The target was a hemerythrin-like domain-containing protein from the fungal family Dacrymycetaceae. The site was a largely helical surface, approached by a 64-residue minibinder of three helices.

Target sequence: MNMSDSRWARVSDKLATFHGFLAAQLDATYDLADGTFQRRGMSLQTFISEVADFKRQLETHINTEARHIYPMLAQRMPAFTPGQRLSGAHGVVRRGVDGIESIIAKTTANPASYNGGELRQCIDSFRSTLYALFADELRELHPANMQRYWSLNEVIALPV

Starting binder: MTEKQQNRADYFAFLIRIADGDAKAILAFVQFAARQIKRVTDPDELDFFQTMYKYFLEAYKKLQ

Predicted structure:
Amino acid sequence: MNMSDSRWARVSDKLATFHGFLAAQLDATYDLADGTFQRRGMSLQTFISEVADFKRQLETHINTEARHIYPMLAQRMPAFTPGQRLSGAHGVVRRGVDGIESIIAKTTANPASYNGGELRQCIDSFRSTLYALFADELRELHPANMQRYWSLNEVIALPV
Amino acid sequence: MTEKQQNRADYFAFLIRIADGDAKAILAFVQFAARQIKRVTDPDELDFFQTMYKYFLEAYKKLQ
Repeated sequence: MNMSDSRWARVSDKLATFHGFLAAQLDATYDLADGTFQRRGMSLQTFISEVADFKRQLETHINTEARHIYPMLAQRMPAFTPGQRLSGAHGVVRRGVDGIESIIAKTTANPASYNGGELRQCIDSFRSTLYALFADELRELHPANMQRYWSLNEVIALPV
Repeated sequence: MTEKQQNRADYFAFLIRIADGDAKAILAFVQFAARQIKRVTDPDELDFFQTMYKYFLEAYKKLQ
């Protein structure tokens, strides 16, 4: 069995790339939230637009996983079935997404109501769960674990 | 095209396919990629977002 064949990692490599960019966006949003965006020359409106972009990308990623990727993997891999740890972490992150949307809506309706502490607290409510989810997904999708459930040809044929 | 580049192109094709003609969803990826192209300095990250921009923009144009 050729464990060094890079195609064993085709699914995990795709997710890892998006994890990196989402984490960078989350970190940037968190750092800017306390008013640092103003020191960088951003209006509040521009900052909130960037928060909305981050929220949209995170939401899209989570929905892609829940609707398309997890069901495909769950055909063979118990970790990706409903009711397991990974799906539970999606719930925590989804509630965080809803909280960010609420802050965007309130701030858009009344800019004077913007509260950077509120935004940071919302991010703090799901941040560690999100990073644990990222790590847990890649651990489950590690080539050594994929080989327990799939042949190489089956991994190559996965429609992702 | 390298194996890494092929794997990226395949994933973008997957994302376009599951978008199922939703022009707003596809445009959001175009706009996201355009913003990242202006920000990133790493050549590999730049290639990633330039590839995303190319594929999602082409898909968006087909919907117009």

On the target, the site included an aromatic patch at F18 and F21, a polar stretch through D53, R56 and Q57, and a mostly nonpolar surface formed by T64, I69 and the loop residues P159 and V160. Every structure and binding effect described here was computed rather than measured. Each variant was made from, and compared with, the best design so far, called the template.

The mutation F29E, in the binder's second helix, ranked better than the starting design. Phenylalanine had rested against target T60, whereas glutamate formed a salt bridge with target R56 and a hydrogen bond to Q57. Binder Y11 also gained contact with target I69. An acid probably suited this polar stretch better than a ring, and F29E entered the template.

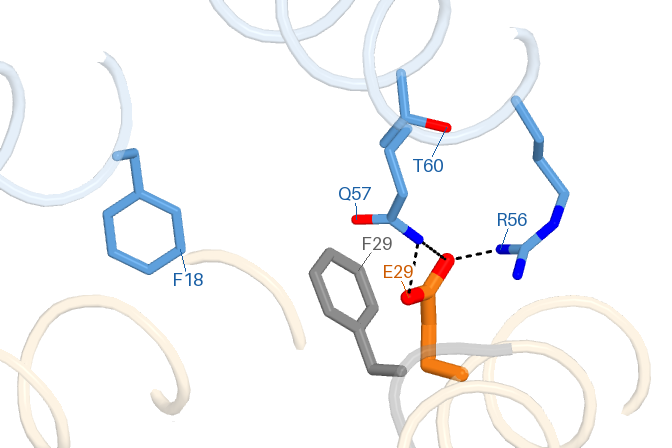
F29E beside target F18, R56, Q57 and T60, with the old side chain gray, the new one orange and target residues blue. These views use one predicted model apiece and draw its polar contacts as dashes; only those that persist from model to model count as bonds in the text.

E29K with F32L was strongly disfavored by the calculation, and no reliable complex emerged. Lysine would bring a positive charge toward target R56, while leucine removed the ring that had lain against target D53 and Q57. Either could have been responsible.

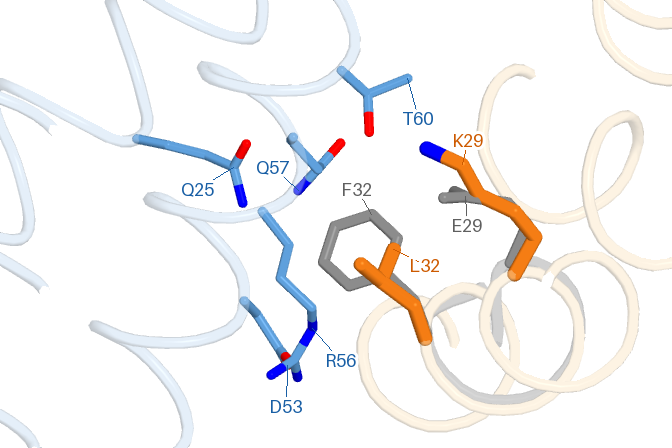
E29K and F32L with target Q25, D53, R56, Q57 and T60.

Y11F and F14Y, made together in the first helix, ranked far worse. In the template, Y11 touched target K14, L15, F18 and I69, and F14 sat against target T64, I69, P159 and V160. One ring lost a hydroxyl and the other gained one, after which the binder could not be placed with confidence.

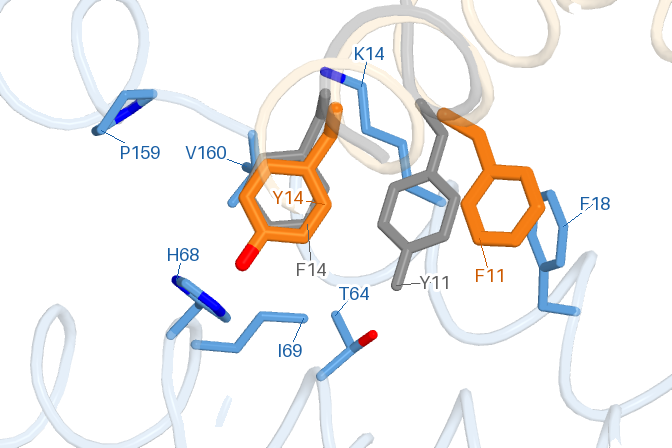
Y11F and F14Y, laid onto the template's pose, with target K14, F18, T64, I69, P159 and V160.

F14Y alone was predicted to bind far more weakly, again without a dependable structure. The added hydroxyl may have been too bulky or too polar for the surface around target I69, P159 and V160. This mutation was enough to account for the preceding result, leaving the effect of Y11F unknown.

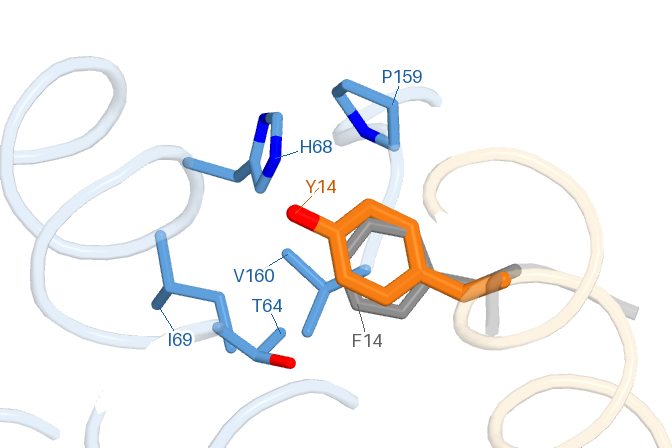
F14Y among target T64, H68, I69, P159 and V160.

The pair E45P and F49Y, in the third helix, was favored by the calculation. Proline kept the contact that glutamate had made with target F21, and tyrosine reached the same ring, where phenylalanine had lacked a consistent partner in the template. Proline is nonpolar and often fits well near the start of a helix, which may have helped, but neither mutation was tested alone. Both were carried forward.

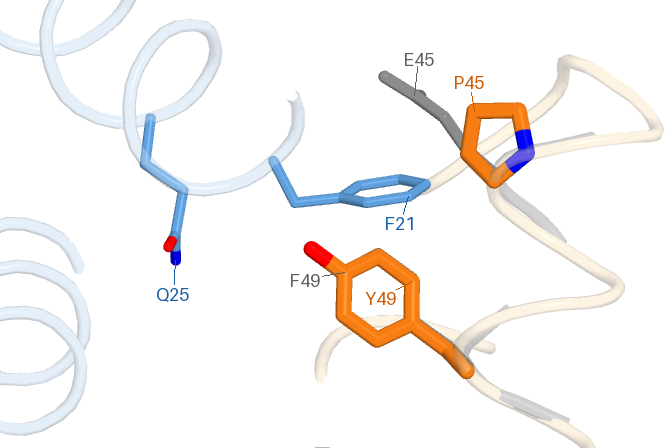
E45P and F49Y near target F21 and Q25.

With F32E, the design was much less likely to bind, by the model, and its position became uncertain. The ring that had covered target D53 and Q57 gave way to an acid, so lost packing may have been compounded by repulsion from D53.

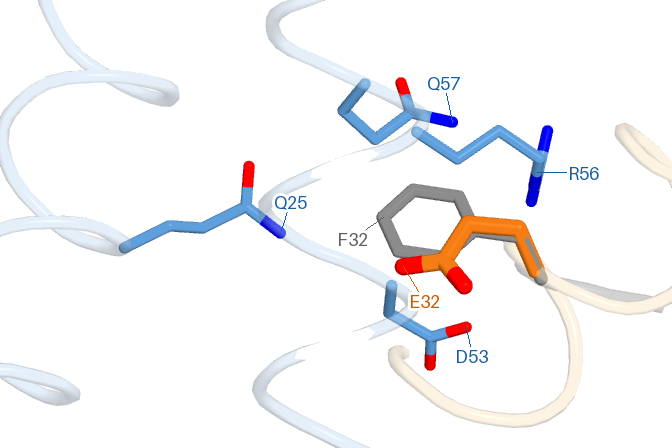
F32E, laid onto the template's pose, with target Q25, D53, R56 and Q57.

L15M, in the first helix, ranked worse. Leucine had packed against target F18, but methionine only grazed F18 and T60. Elsewhere, binder Y11 reached target V160 and binder Q36 hydrogen-bonded to target D53, while binder E29 lost its bond to target Q57 and binder Y49 left target F21. The branched leucine perhaps seated the helix better than the more flexible methionine.

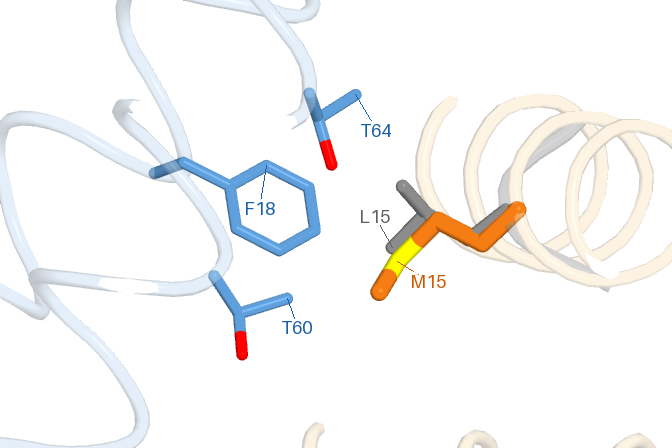
L15M with target F18, T60 and T64.

The first-helix variant N7D was expected to be a much weaker binder. Asparagine had lightly brushed target D13 and K14. With aspartate, the binder adopted a different pose, in which D7 formed a salt bridge with target R67. Repulsion from target D13 may have discouraged the original arrangement. A new salt bridge says little when the whole binder has moved.

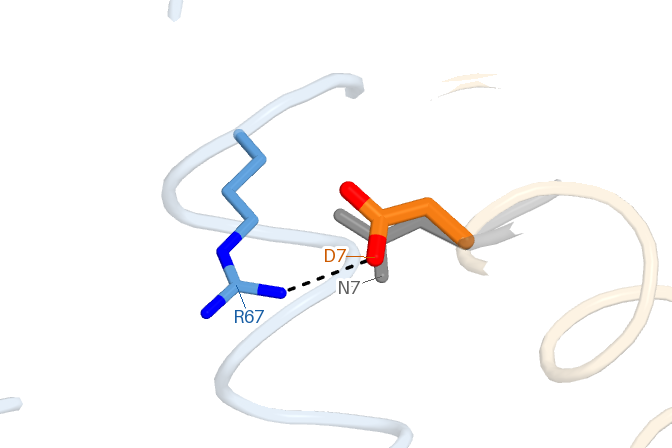
N7D and target R67, with the earlier binder laid onto the new pose.

Combining E3F with F14M gave a variant that ranked far worse and had no trustworthy placement. Phenylalanine's side chain could not supply the hydrogen bond that binder E3 had made to target S6, and methionine lacked the flat ring that F14 had presented to target I69 and its neighbors. The two effects could not be separated.

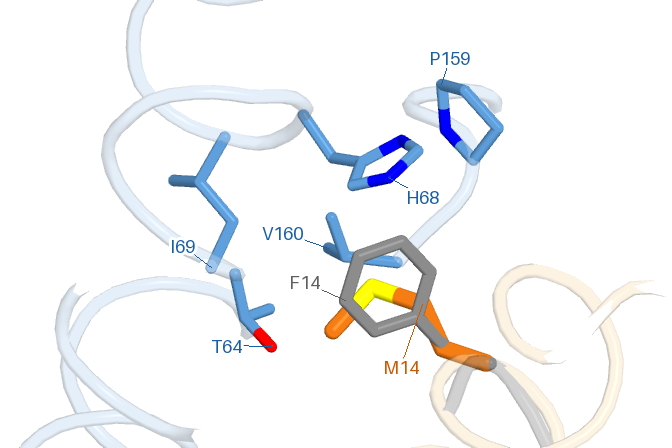
F14M, laid onto the template's pose, with target T64, H68, I69, P159 and V160.

The calculation strongly disfavored R35W, in the second helix. Arginine had formed a salt bridge with target D53, although it also lay near the like charge of target R56. Tryptophan removed both the attraction and the repulsion while adding bulk, and no convincing complex was found. The salt bridge was plausibly worth more than the nearby positive charge cost.

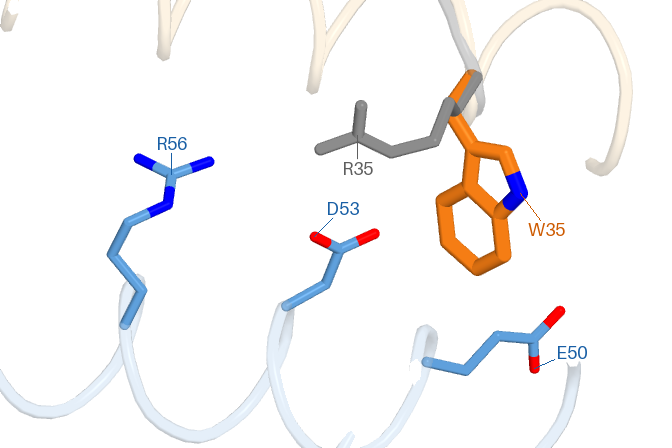
R35W, laid onto the template's pose, with target E50, D53 and R56.

F32S was predicted to bind much more weakly. Serine traded the ring's packing against target D53 and Q57 for hydrogen bonds to D53 and R56. Binder N7 and D10 gained contact with target K14, the latter including a salt bridge, but binder E3, Y11 and L15 lost their respective contacts with target S6, K14 and F18. Together with F32E, this suggested that position 32 needed a broad packing surface, even among polar neighbors.

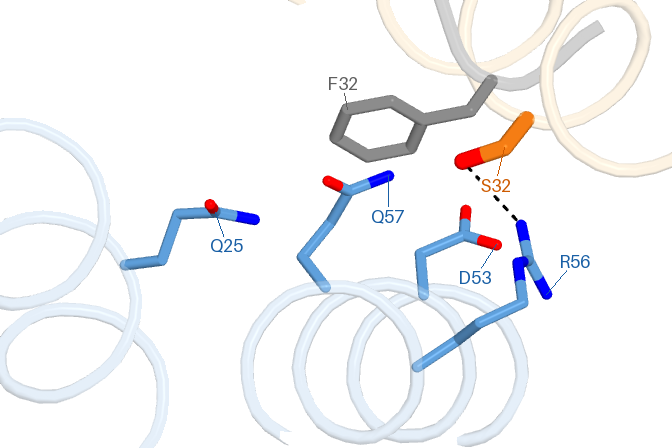
F32S with target Q25, D53, R56 and Q57.

P45T ranked far worse than the template. Proline had sat against target F21, which threonine scarcely reached. A nonpolar ring probably matched that aromatic side chain better, and proline may also have steadied the start of the helix, since one weakened contact hardly explained so large a drop.

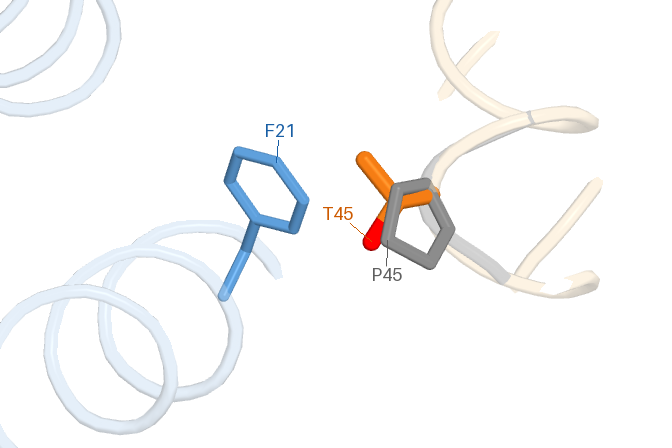
P45T and target F21, with the earlier binder laid onto the new pose.

N7I was predicted to bind more tightly. Where asparagine had only skimmed target D13 and K14, isoleucine packed against both. Charged residues have nonpolar carbons in their side chains, and isoleucine could presumably lean on these without the charge that aspartate had brought. Binder Y11 also gained target V160, while binder E3 lost its hydrogen bond to target S6. N7I joined the template.

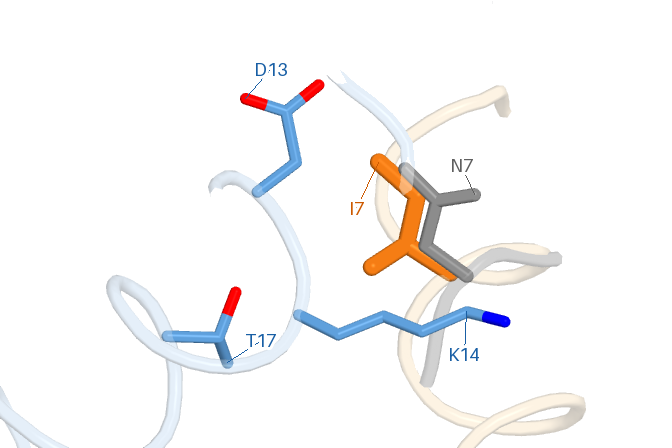
N7I beside target D13, K14 and T17.

A19R with P45Q was far less likely to bind, by the model, which settled on no clear pose. Binder A19, in the first helix, had made no lasting contact with the target, whereas P45 had met target F21. Losing proline was a plausible cause, given P45T, but the new arginine could also have contributed.

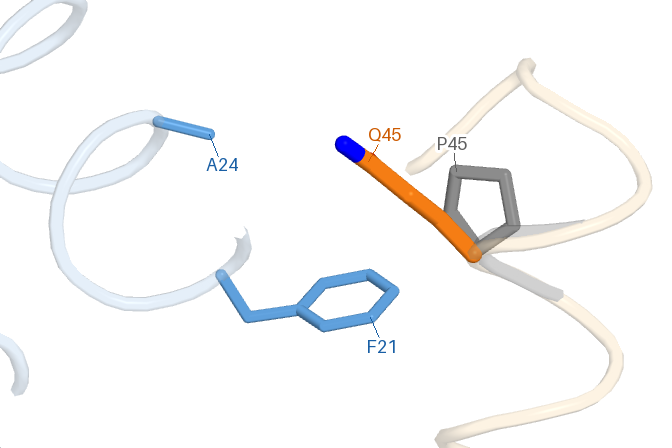
P45Q, laid onto the template's pose, with target F21 and A24.

F12W and L15G together were heavily disfavored by the calculation, leaving the binder's placement in doubt. Both original residues had pressed against target F18. Tryptophan may have crowded that ring, while glycine removed a side chain and tends to destabilize helices, so neither could be singled out.

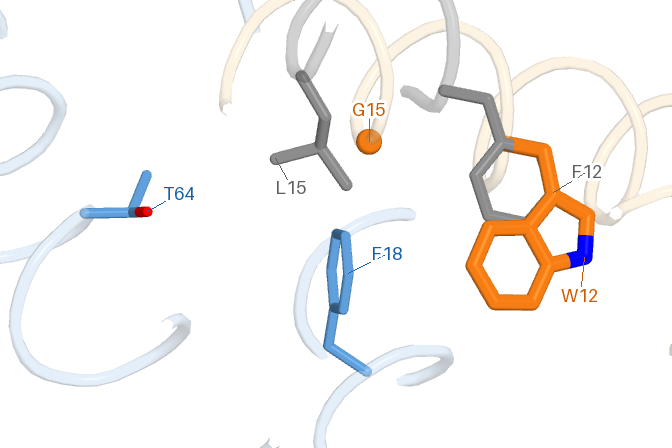
F12W and L15G with target F18 and T64.

The variant carrying E29D and R35T was expected to be a far weaker binder. Binder E29 had engaged target R56 and Q57, and binder R35 had paired with target D53, but neither replacement held a steady contact. The pose shifted, and binder Y11 lost target L15. Aspartate keeps glutamate's charge but is one carbon shorter, so reach may have mattered, although the arginine was lost at the same time.

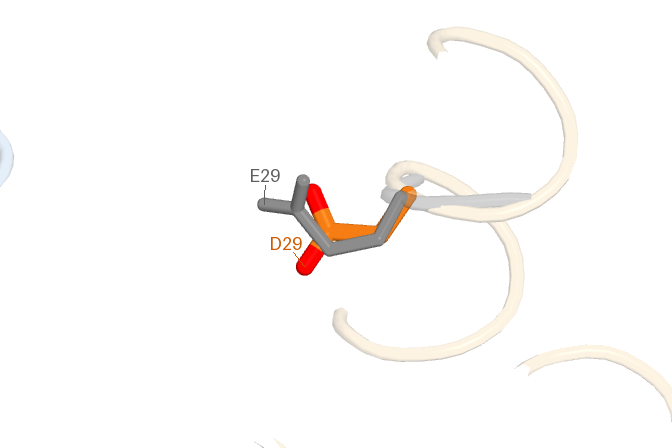
E29D, with the earlier binder laid onto the new pose and no target residue close enough to draw.

T51L, in the third helix, ranked better and was kept. Neither threonine nor leucine consistently touched the target, so direct contacts did not explain the gain. Elsewhere, binder M52 gained target F18, and binder Y11 exchanged target L15 for T17. Leucine favors helices more than threonine does and may have acted through the binder's own fold.

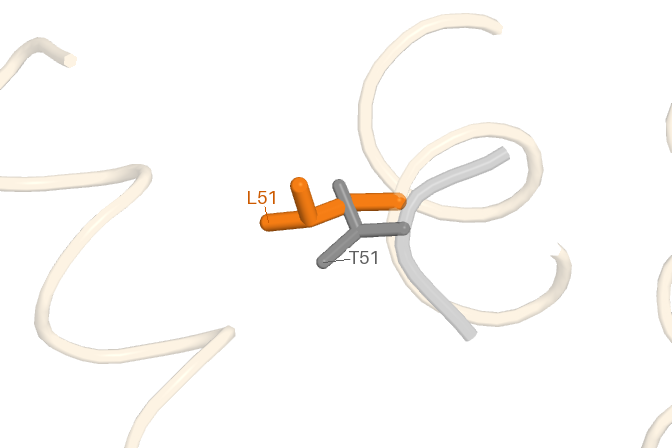
T51L, with no target residue close enough to draw.

That variant was the best design overall, combining N7I, F29E, E45P, F49Y and T51L. It ranked far better than the starting design, and its interface was predicted with confidence.

Final binder: MTEKQQIRADYFAFLIRIADGDAKAILAEVQFAARQIKRVTDPDPLDFYQLMYKYFLEAYKKLQ

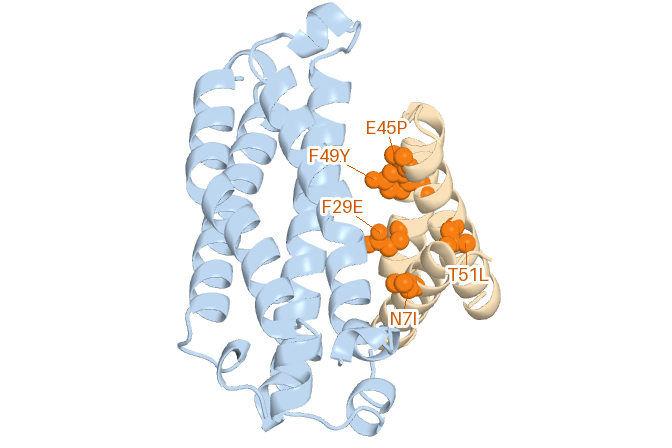
The final complex, with the target pale blue, the binder pale orange and side chains that differ from the start as orange spheres.

For this target, the predictions favored broad nonpolar and aromatic coverage. Binder Y11, F12, L15, F48 and M52 surrounded target F18, while binder P45, F48 and Y49 met target F21, though several of these positions were never tested alone. Among the residues tried, the preferences were isoleucine at binder position 7, leucine at 15, proline at 45 and phenylalanine at both 14 and 32, with leucine at 51 helping without steady contact. At the polar stretch, the predictions favored long, complementary charges: glutamate at 29 for target R56 and Q57, and arginine at 35 for target D53.

They disfavored an acid at binder position 7, a hydroxyl on the ring at 14, methionine at 15, small or acidic side chains at 32, threonine at 45, and replacements that gave up either salt bridge. New polar contacts were not enough when they came at the cost of the pose or of the packing around target F18 and F21.